The target is a universal stress protein family member from Oxalobacteraceae, and the sequence used here may be just one domain of it. Its binding site is mostly helical, with an acidic stretch beside a largely nonpolar patch.

Target sequence: MIVALTGMDGNRDVSDLAEELALLRVAAGNRVLLVCPDPGAYDPQLYDDLVVDASRPVDCGASPADAALARAGVIVALLRREELERPNHAPLLERLREAQRANPGARVLVTVAHGSEPLSAHQTGCVLVFVAQLPGARLADMLILDEQGAYHSHHSELEPAMYKTANVLCAPEVRHLYREVFNR

The starting design is a helical minibinder of 90 residues: SKYTVIRWLLKMGKQILERISEEEFLRMAEEEGLDPETAEELYRLLAAAVAAGEDDDEPYEDFIEYLEGLSEEDKRKFRRLIKALRRRAR

Co-folded model of the target and the binder:
Amino acid sequence: MIVALTGMDGNRDVSDLAEELALLRVAAGNRVLLVCPDPGAYDPQLYDDLVVDASRPVDCGASPADAALARAGVIVALLRREELERPNHAPLLERLREAQRANPGARVLVTVAHGSEPLSAHQTGCVLVFVAQLPGARLADMLILDEQGAYHSHHSELEPAMYKTANVLCAPEVRHLYREVFNR
Amino acid sequence: SKYTVIRWLLKMGKQILERISEEEFLRMAEEEGLDPETAEELYRLLAAAVAAGEDDDEPYEDFIEYLEGLSEEDKRKFRRLIKALRRRAR
């Protein structure tokens, strides 16, 4: 499956999340290629999944990141808590709408990098307004929105040895997002 | 397989250690609030795992076991540290 992650220009959290989702997918026993954002020449017979870091630098003009959105089975749009009330999201919304037009089969998930503090009611409203502007898009589960540890590393009945490593290196919120992306 | 996970993580660890000195690693760990003894042990174990490579998984297992033994607070601090290190090594 092709999973593309994107956000506002200069959002470095996108790259971190892409690396974490790729790690979790490898830990689940899959062959994964992590790319940024040009997949280049790759052998699709060698990989089960492609995780695309479709982040955009600050003041980016044209970007190959946008082409990755047109190929994805899942698009993850990552907002930052500090972006919710201030910046104009119109350029990101336009890119996501263009991707939806070019790729109507893609699932669009929206999530928020928030740190340890819960979103205020106003910030939550900003997220919902953003999601409402993308037909068929979904807000990801509340774990990324500071849902306090709803999943612990110890709630799995059987945890494969390879998940042991991922559970230490990836936050519970990211592990929950992984299940939403990969339907696990 | 277990070795696929090890290979992935050792590649990341190697990238970090090629671009970030021990002094920088310890300073960045202090900025995340890890005590000096924990930071020194994490560096030592990571370096040992990378040096051993895929052919000897015992140093990798020691590193993961040490991480598992950390408090939940120190695990969160380590995750923040690893993000900062990856960003800098990128």
């Amino acid at each position: 499956m092709i999973v593309a992650l994107t956000g506002m220009d200069g959002n470095r959290d996108v790259s971190d999340l892409a690396e974490e989702l790729a790690l979790l997918r490898v830990a689940a026993g899959n062959r994964v290629l992590l790319v940024c954002p040009d997949p280049g020449a790759y052998d699709p017979q060698l990989y089960d999944d492609l995780v695309v870091d479709a982040s955009r630098p600050v003041d980016c003009g044209a970007s190959p990141a946008d082409a990755a959105l047109a190929r994805a089975g899942v698009i993850v749009a990552l907002l930052r808590r500090e972006e919710l009330e201030r910046p104009n999201h119109a350029p990101l919304l336009e890119r996501l709408r263009e991707a939806q037009r070019a790729n109507p089969g893609a699932r669009v998930l929206v999530t928020v990098a928030h740190g340890s503090e819960p979103l205020s009611a106003h910030q939550t409203g900003c997220v919902l307004v953003f999601v409402a502007q993308l037909p068929g898009a979904r807000l990801a589960d509340m774990l990324i929105l500071d849902e306090q540890g709803a999943y612990h590393s110890h709630h799995s009945e059987l945890e494969p040895a390879m998940y042991k490593t991922a559970n230490v290196l990836c936050a519970p919120e990211v592990r929950h997002l992984y299940r939403e992306v990969f339907n696990r | 397989s277990k070795y696929t996970v090890i290979r992935w993580l050792l590649k990341m660890g190697k990238q970090i250690l090629e671009r970030i000195s021990e002094e920088e690693f310890l300073r960045m760990a202090e900025e995340e609030g890890l005590d000096p003894e924990t930071a020194e042990e994490l560096y030592r174990l990571l370096a040992a795992a990378v040096a051993a490579g895929e052919d000897d998984d015992e140093p990798y297992e020691d590193f993961i076991e040490y991480l598992e033994g950390l408090s939940e607070e120190d695990k969160r601090k380590f995750r923040r540290l690893i993000k900062a290190l990856r960003r800098r090594a990128r």

All structures and effects on binding described here are computed, not measured, and reflect a model's judgment of the predicted interface. Each variant makes one mutation in the parent, the best binder so far, and is compared with it.

E68A trims a glutamate on binder helix 4 that lies against the target's Lys164 and forms a salt bridge with it. Predicted affinity hardly moves, and the parent stays. The alanine only grazes target Val168, so the salt bridge appears to be dispensable.

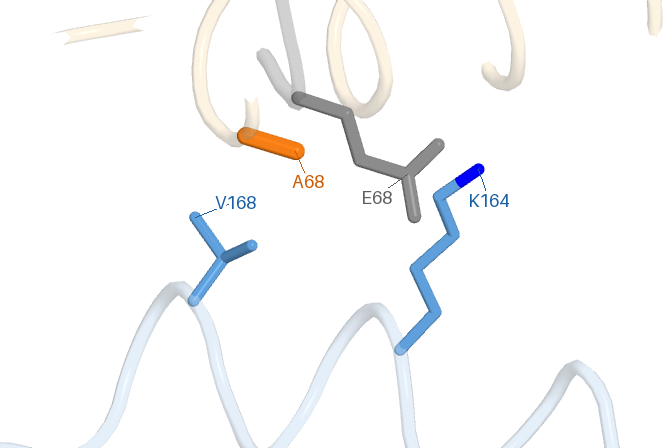
E68A, with the old side chain in gray, the new one in orange, and target residues Lys164 and Val168 in blue. Throughout, dashed lines are the polar contacts of just the one model drawn; only those that persist from model to model count as bonds in the text.

E68D shortens the same partner of target Lys164 while keeping its negative charge. Computed binding is again about level, and Glu68 remains. The aspartate touches Lys164 without forming a salt bridge, a further sign that this charge pair contributes little.

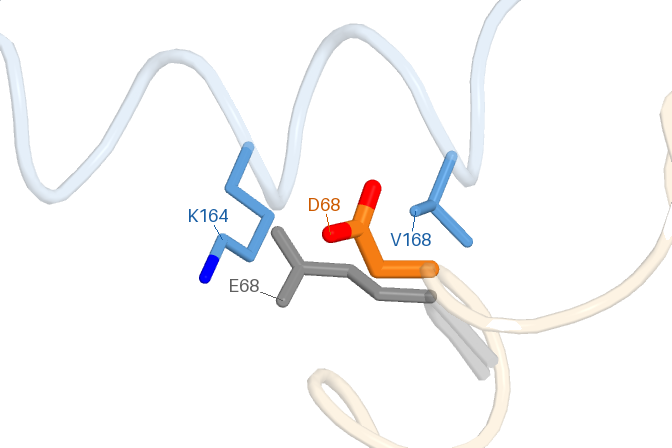
E68D beside target Lys164 and Val168.

V5S puts a small polar residue on binder helix 1, where valine rests against the target's Val26, Ala27 and Met162. The mutation is predicted to destabilize the complex and is not kept. The model cannot place this variant reliably, so its contacts are unknown, but serine is probably a poor match for such nonpolar neighbors.

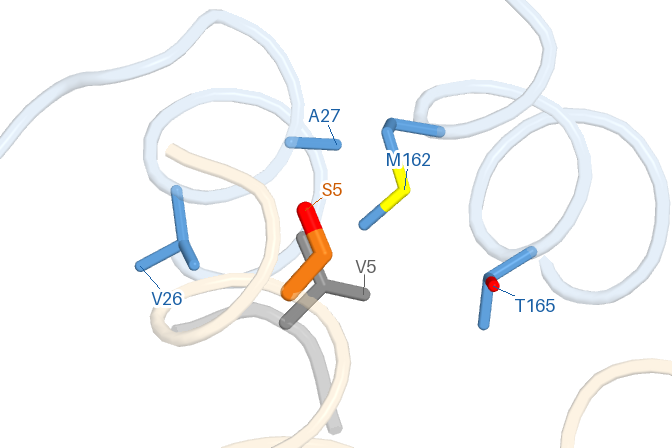
V5S with target Val26, Ala27, Met162 and Thr165.

Q15K adds a positive charge to helix 1, replacing a glutamine that has no consistent contact with the target. By the model, the variant is about as likely to bind as the parent, which is retained. The lysine also stays clear of the target, presumably too far away for its charge to matter.

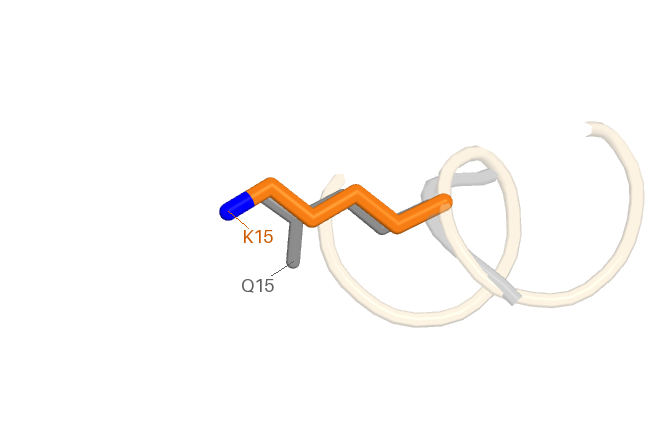
Q15K, with no target residue near enough to be drawn.

I82R replaces an isoleucine on binder helix 5 that makes no lasting contact with the target. Predicted affinity rises sharply, and this variant becomes the parent. Arg82 itself only brushes target Leu169. Elsewhere, binder Lys2, Thr4 and Trp8 gain contacts with target Met162, Val26 and Val32, respectively, while the losses include the salt bridge from binder Lys83 to target Glu20. The arginine's own contacts do not explain so large a gain, though extra positive charge near the acidic stretch or a shift in the binder's seating may contribute.

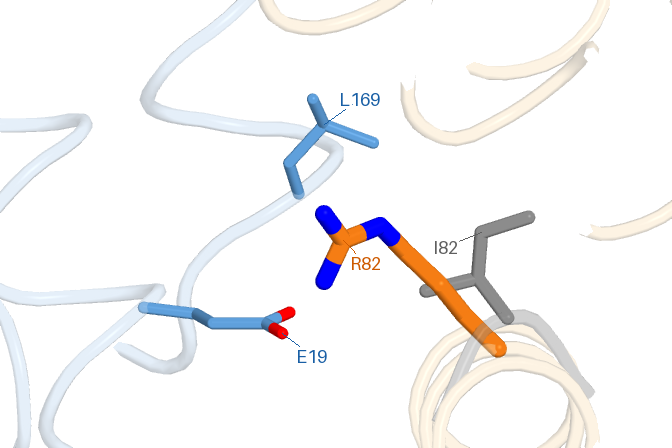
I82R near target Glu19 and Leu169.

R79S removes a helix 5 arginine that hydrogen bonds to the target backbone at Asn167 and Val168 and lies along Leu169, Cys170 and Ala171, near the like charge of target Arg175. Computed binding goes down steeply, so Arg79 stays. Serine has no stable hold on the target, and binder Phe78 loses touch with Leu169. Although binder Arg82 picks up polar contacts, they apparently cannot replace the anchoring that Arg79 supplies.

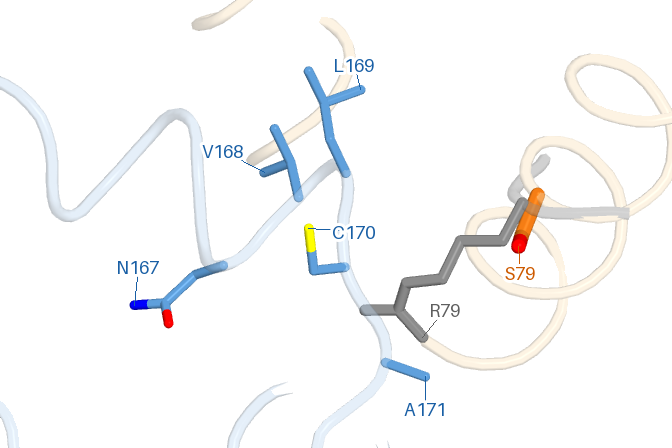
R79S alongside the target segment from Asn167 to Ala171.

K83R exchanges one positive residue for another on helix 5, where the lysine rests against target Asp16. This mutation is predicted to stabilize the complex and is carried forward. Arg83 keeps the Asp16 contact and forms a salt bridge with target Glu20, as does binder Arg82. Arginine's longer reach and broad charged tip probably fit these carboxylates better.

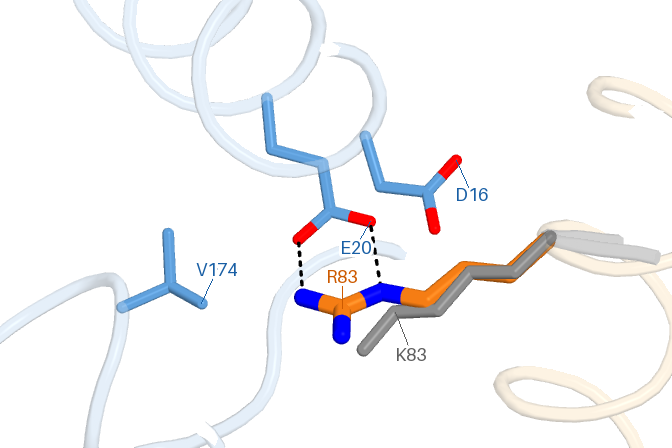
K83R with target Asp16, Glu20 and Val174.

R87K makes the opposite exchange one helical turn along. The arginine there forms salt bridges with target Asp13 and Asp16, and it meets target Arg12 through packing and a backbone hydrogen bond despite their like charges. Predicted affinity falls a long way, and the parent is unchanged. The lysine makes only glancing contact with Asp13, suggesting that positive charge is not enough here without arginine's shape and hydrogen bonding.

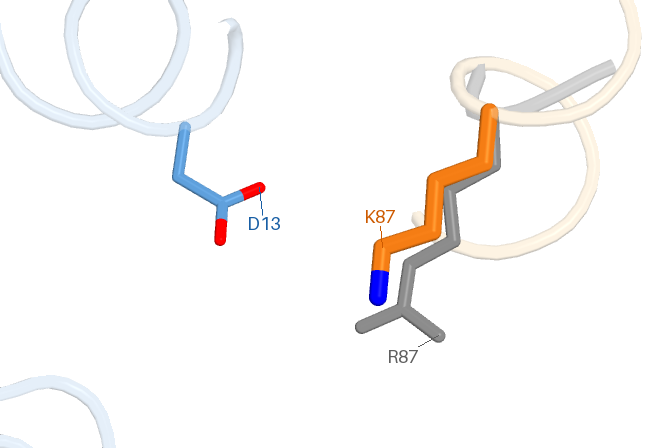
R87K near target Asp13, with the old binder superimposed on the new pose.

R86K alters the neighboring binder arginine, which pairs with target Glu19. The model rates this variant less likely to bind, and it is set aside. Lysine still pairs with Glu19 and also reaches target Asp16, so its own contacts do not account for the decline. The cost may lie elsewhere, as binder Trp8, Met12 and Arg79 lose their respective contacts with target Val32, Glu19 and Ala171.

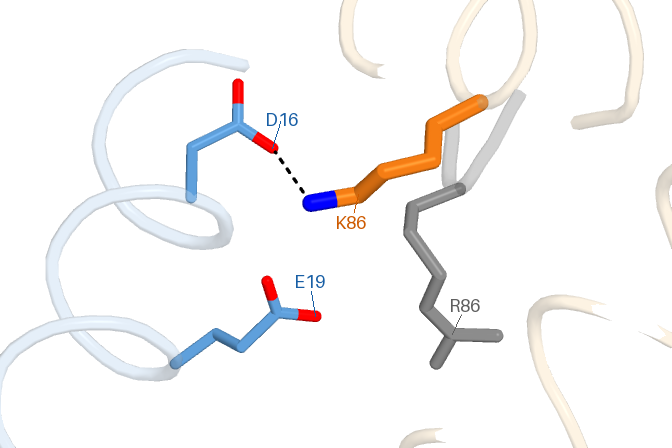
R86K beside target Asp16 and Glu19.

V5L enlarges the helix 1 valine that sits against target Val26, Ala27 and Met162. Computed binding goes up, and the leucine joins Arg82 and Arg83 in the parent. It keeps the valine's partners and extends to target Thr165, which binder Ile64 now touches too. Taken with V5S, this suggests that the patch favors a nonpolar side chain large enough to cover it.

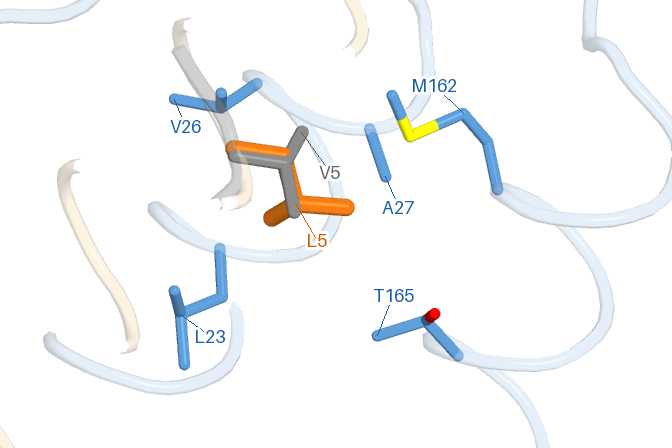
V5L among target Leu23, Val26, Ala27, Met162 and Thr165.

R86G strips away the helix 5 side chain that forms a salt bridge with target Glu19. Predicted affinity falls, so Arg86 is retained. Glycine makes no regular contact with the target, although binder Arg82 gains interactions with target Glu20 and Leu169. The missing charge pair and glycine's tendency to loosen helices are both plausible causes, and R86K suggests that a charge pair alone does not reproduce what arginine does here.

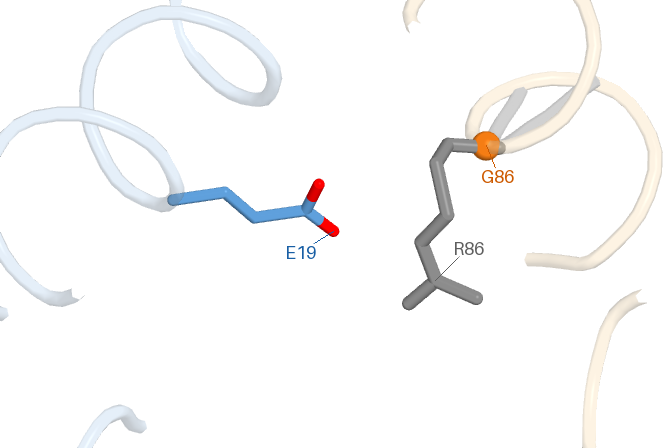
R86G near target Glu19.

R90N changes the binder's last residue, a loop arginine that touches target Ser15 and forms salt bridges with Asp16 and Glu19. By the model, the variant is far less likely to bind, and it is dropped. Asparagine finds no settled partner, and binder Arg87 no longer packs against Asp16. A short, neutral side chain seems unable to hold this end of the binder to the acidic stretch.

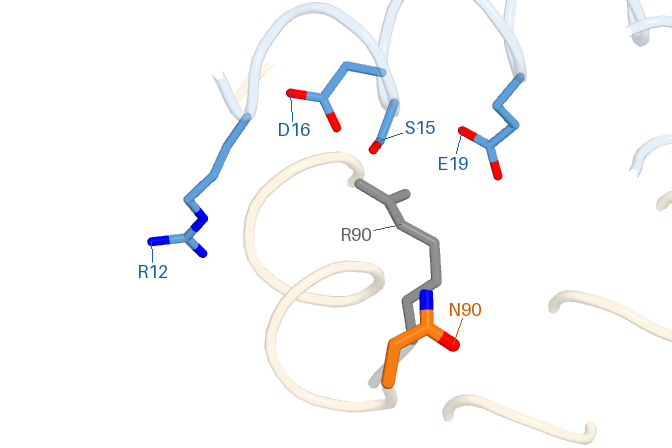
R90N with target Arg12, Ser15, Asp16 and Glu19.

T4H places a ring near the start of helix 1, where threonine touches target Val26. Computed binding is essentially unchanged, and the parent keeps Thr4. Histidine makes the same contact, so this position appears to tolerate either shape.

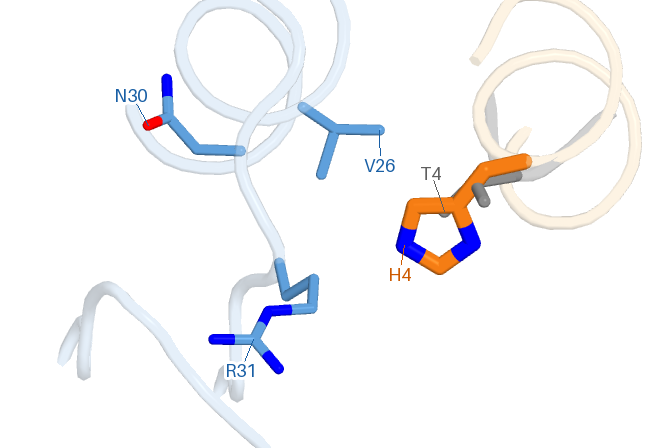
T4H beside target Val26, Asn30 and Arg31.

R87T substitutes a short, branched residue for the arginine that lies against target Arg12 and pairs with Asp13 and Asp16. It is predicted to destabilize the complex greatly and is not adopted. Threonine still touches Arg12, but the salt bridges are gone. As with R87K, the likely problem is losing arginine's grip on the aspartates.

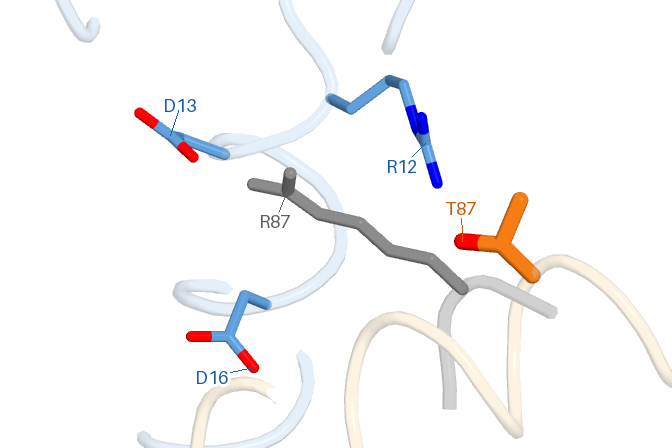
R87T with target Arg12, Asp13 and Asp16.

M12K introduces a charge on helix 1, where methionine nestles against target Glu19 and Leu23. There is a large fall in predicted affinity, and Met12 stays. Lysine loses the Leu23 contact and only skims Glu19, without forming a salt bridge. This position probably depends on nonpolar packing, even with an acidic residue close by.

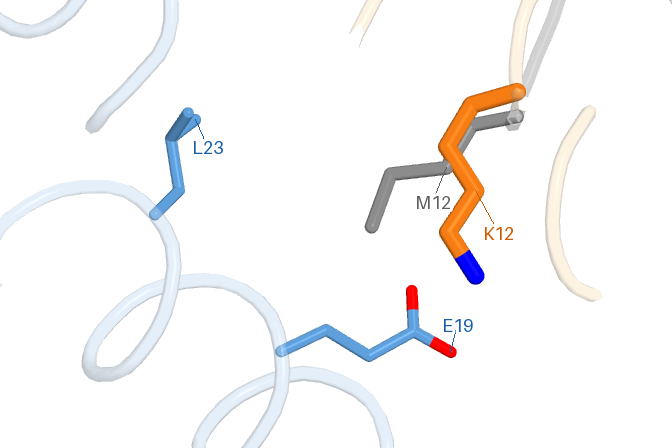
M12K beside target Glu19 and Leu23.

R83P puts proline into helix 5 in place of the arginine that touches target Asp16 and pairs with Glu20. Computed binding goes down sharply, leaving the parent in place. Proline still meets Asp16 but cannot form the salt bridge, and binder Arg87 loses its pairing with target Asp13. Because proline lacks the backbone hydrogen bond donor that a helix uses, it may also distort this arginine-rich segment.

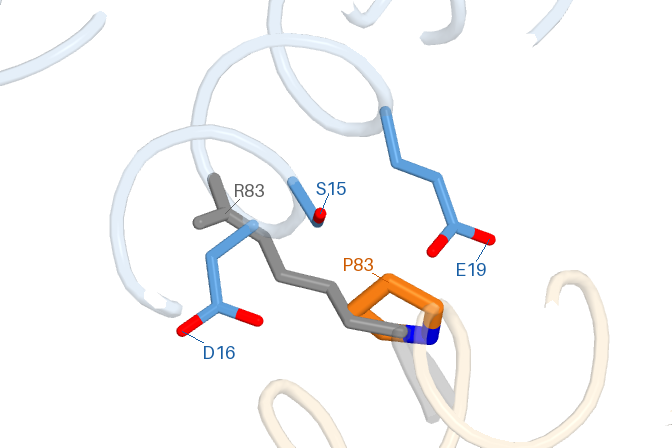
R83P near target Ser15, Asp16 and Glu19, with the old binder superimposed on the new pose.

The best design overall carries I82R, K83R and V5L. Its predicted affinity is far above that of the starting design, and its interface is modelled with confidence.

Final sequence: SKYTLIRWLLKMGKQILERISEEEFLRMAEEEGLDPETAEELYRLLAAAVAAGEDDDEPYEDFIEYLEGLSEEDKRKFRRLRRALRRRAR

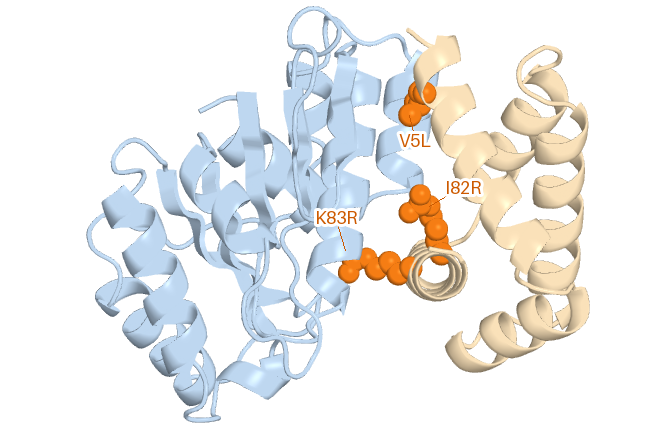
The final complex, with the target in pale blue, the binder in pale orange, and the side chains changed by V5L, I82R and K83R as orange spheres.

The predictions favor a binder that meets this target's acidic stretch with arginines. Binder positions 83, 86, 87 and 90 together engage target Asp13, Asp16, Glu19 and Glu20, and arginine is preferred over lysine at 83, 86 and 87. Binder Arg79 appears to provide a separate anchor on the target backbone at Asn167 and Val168. Arginine is also strongly favored over isoleucine at binder position 82, for reasons that remain uncertain.

Against the nonpolar patch, the predictions favor hydrophobic side chains: leucine at binder position 5 and methionine at 12. Binder Trp8, Leu9, Ile64, Leu67 and Phe78 add further packing and Tyr60 hydrogen bonds to target Thr165, though none of these is varied here. Binder positions 4, 15 and 68 are indifferent to the mutations tried. The changes to avoid, by the model, are polar or charged residues at 5 and 12, shorter replacements for the interface arginines, and glycine or proline at contact positions in helix 5.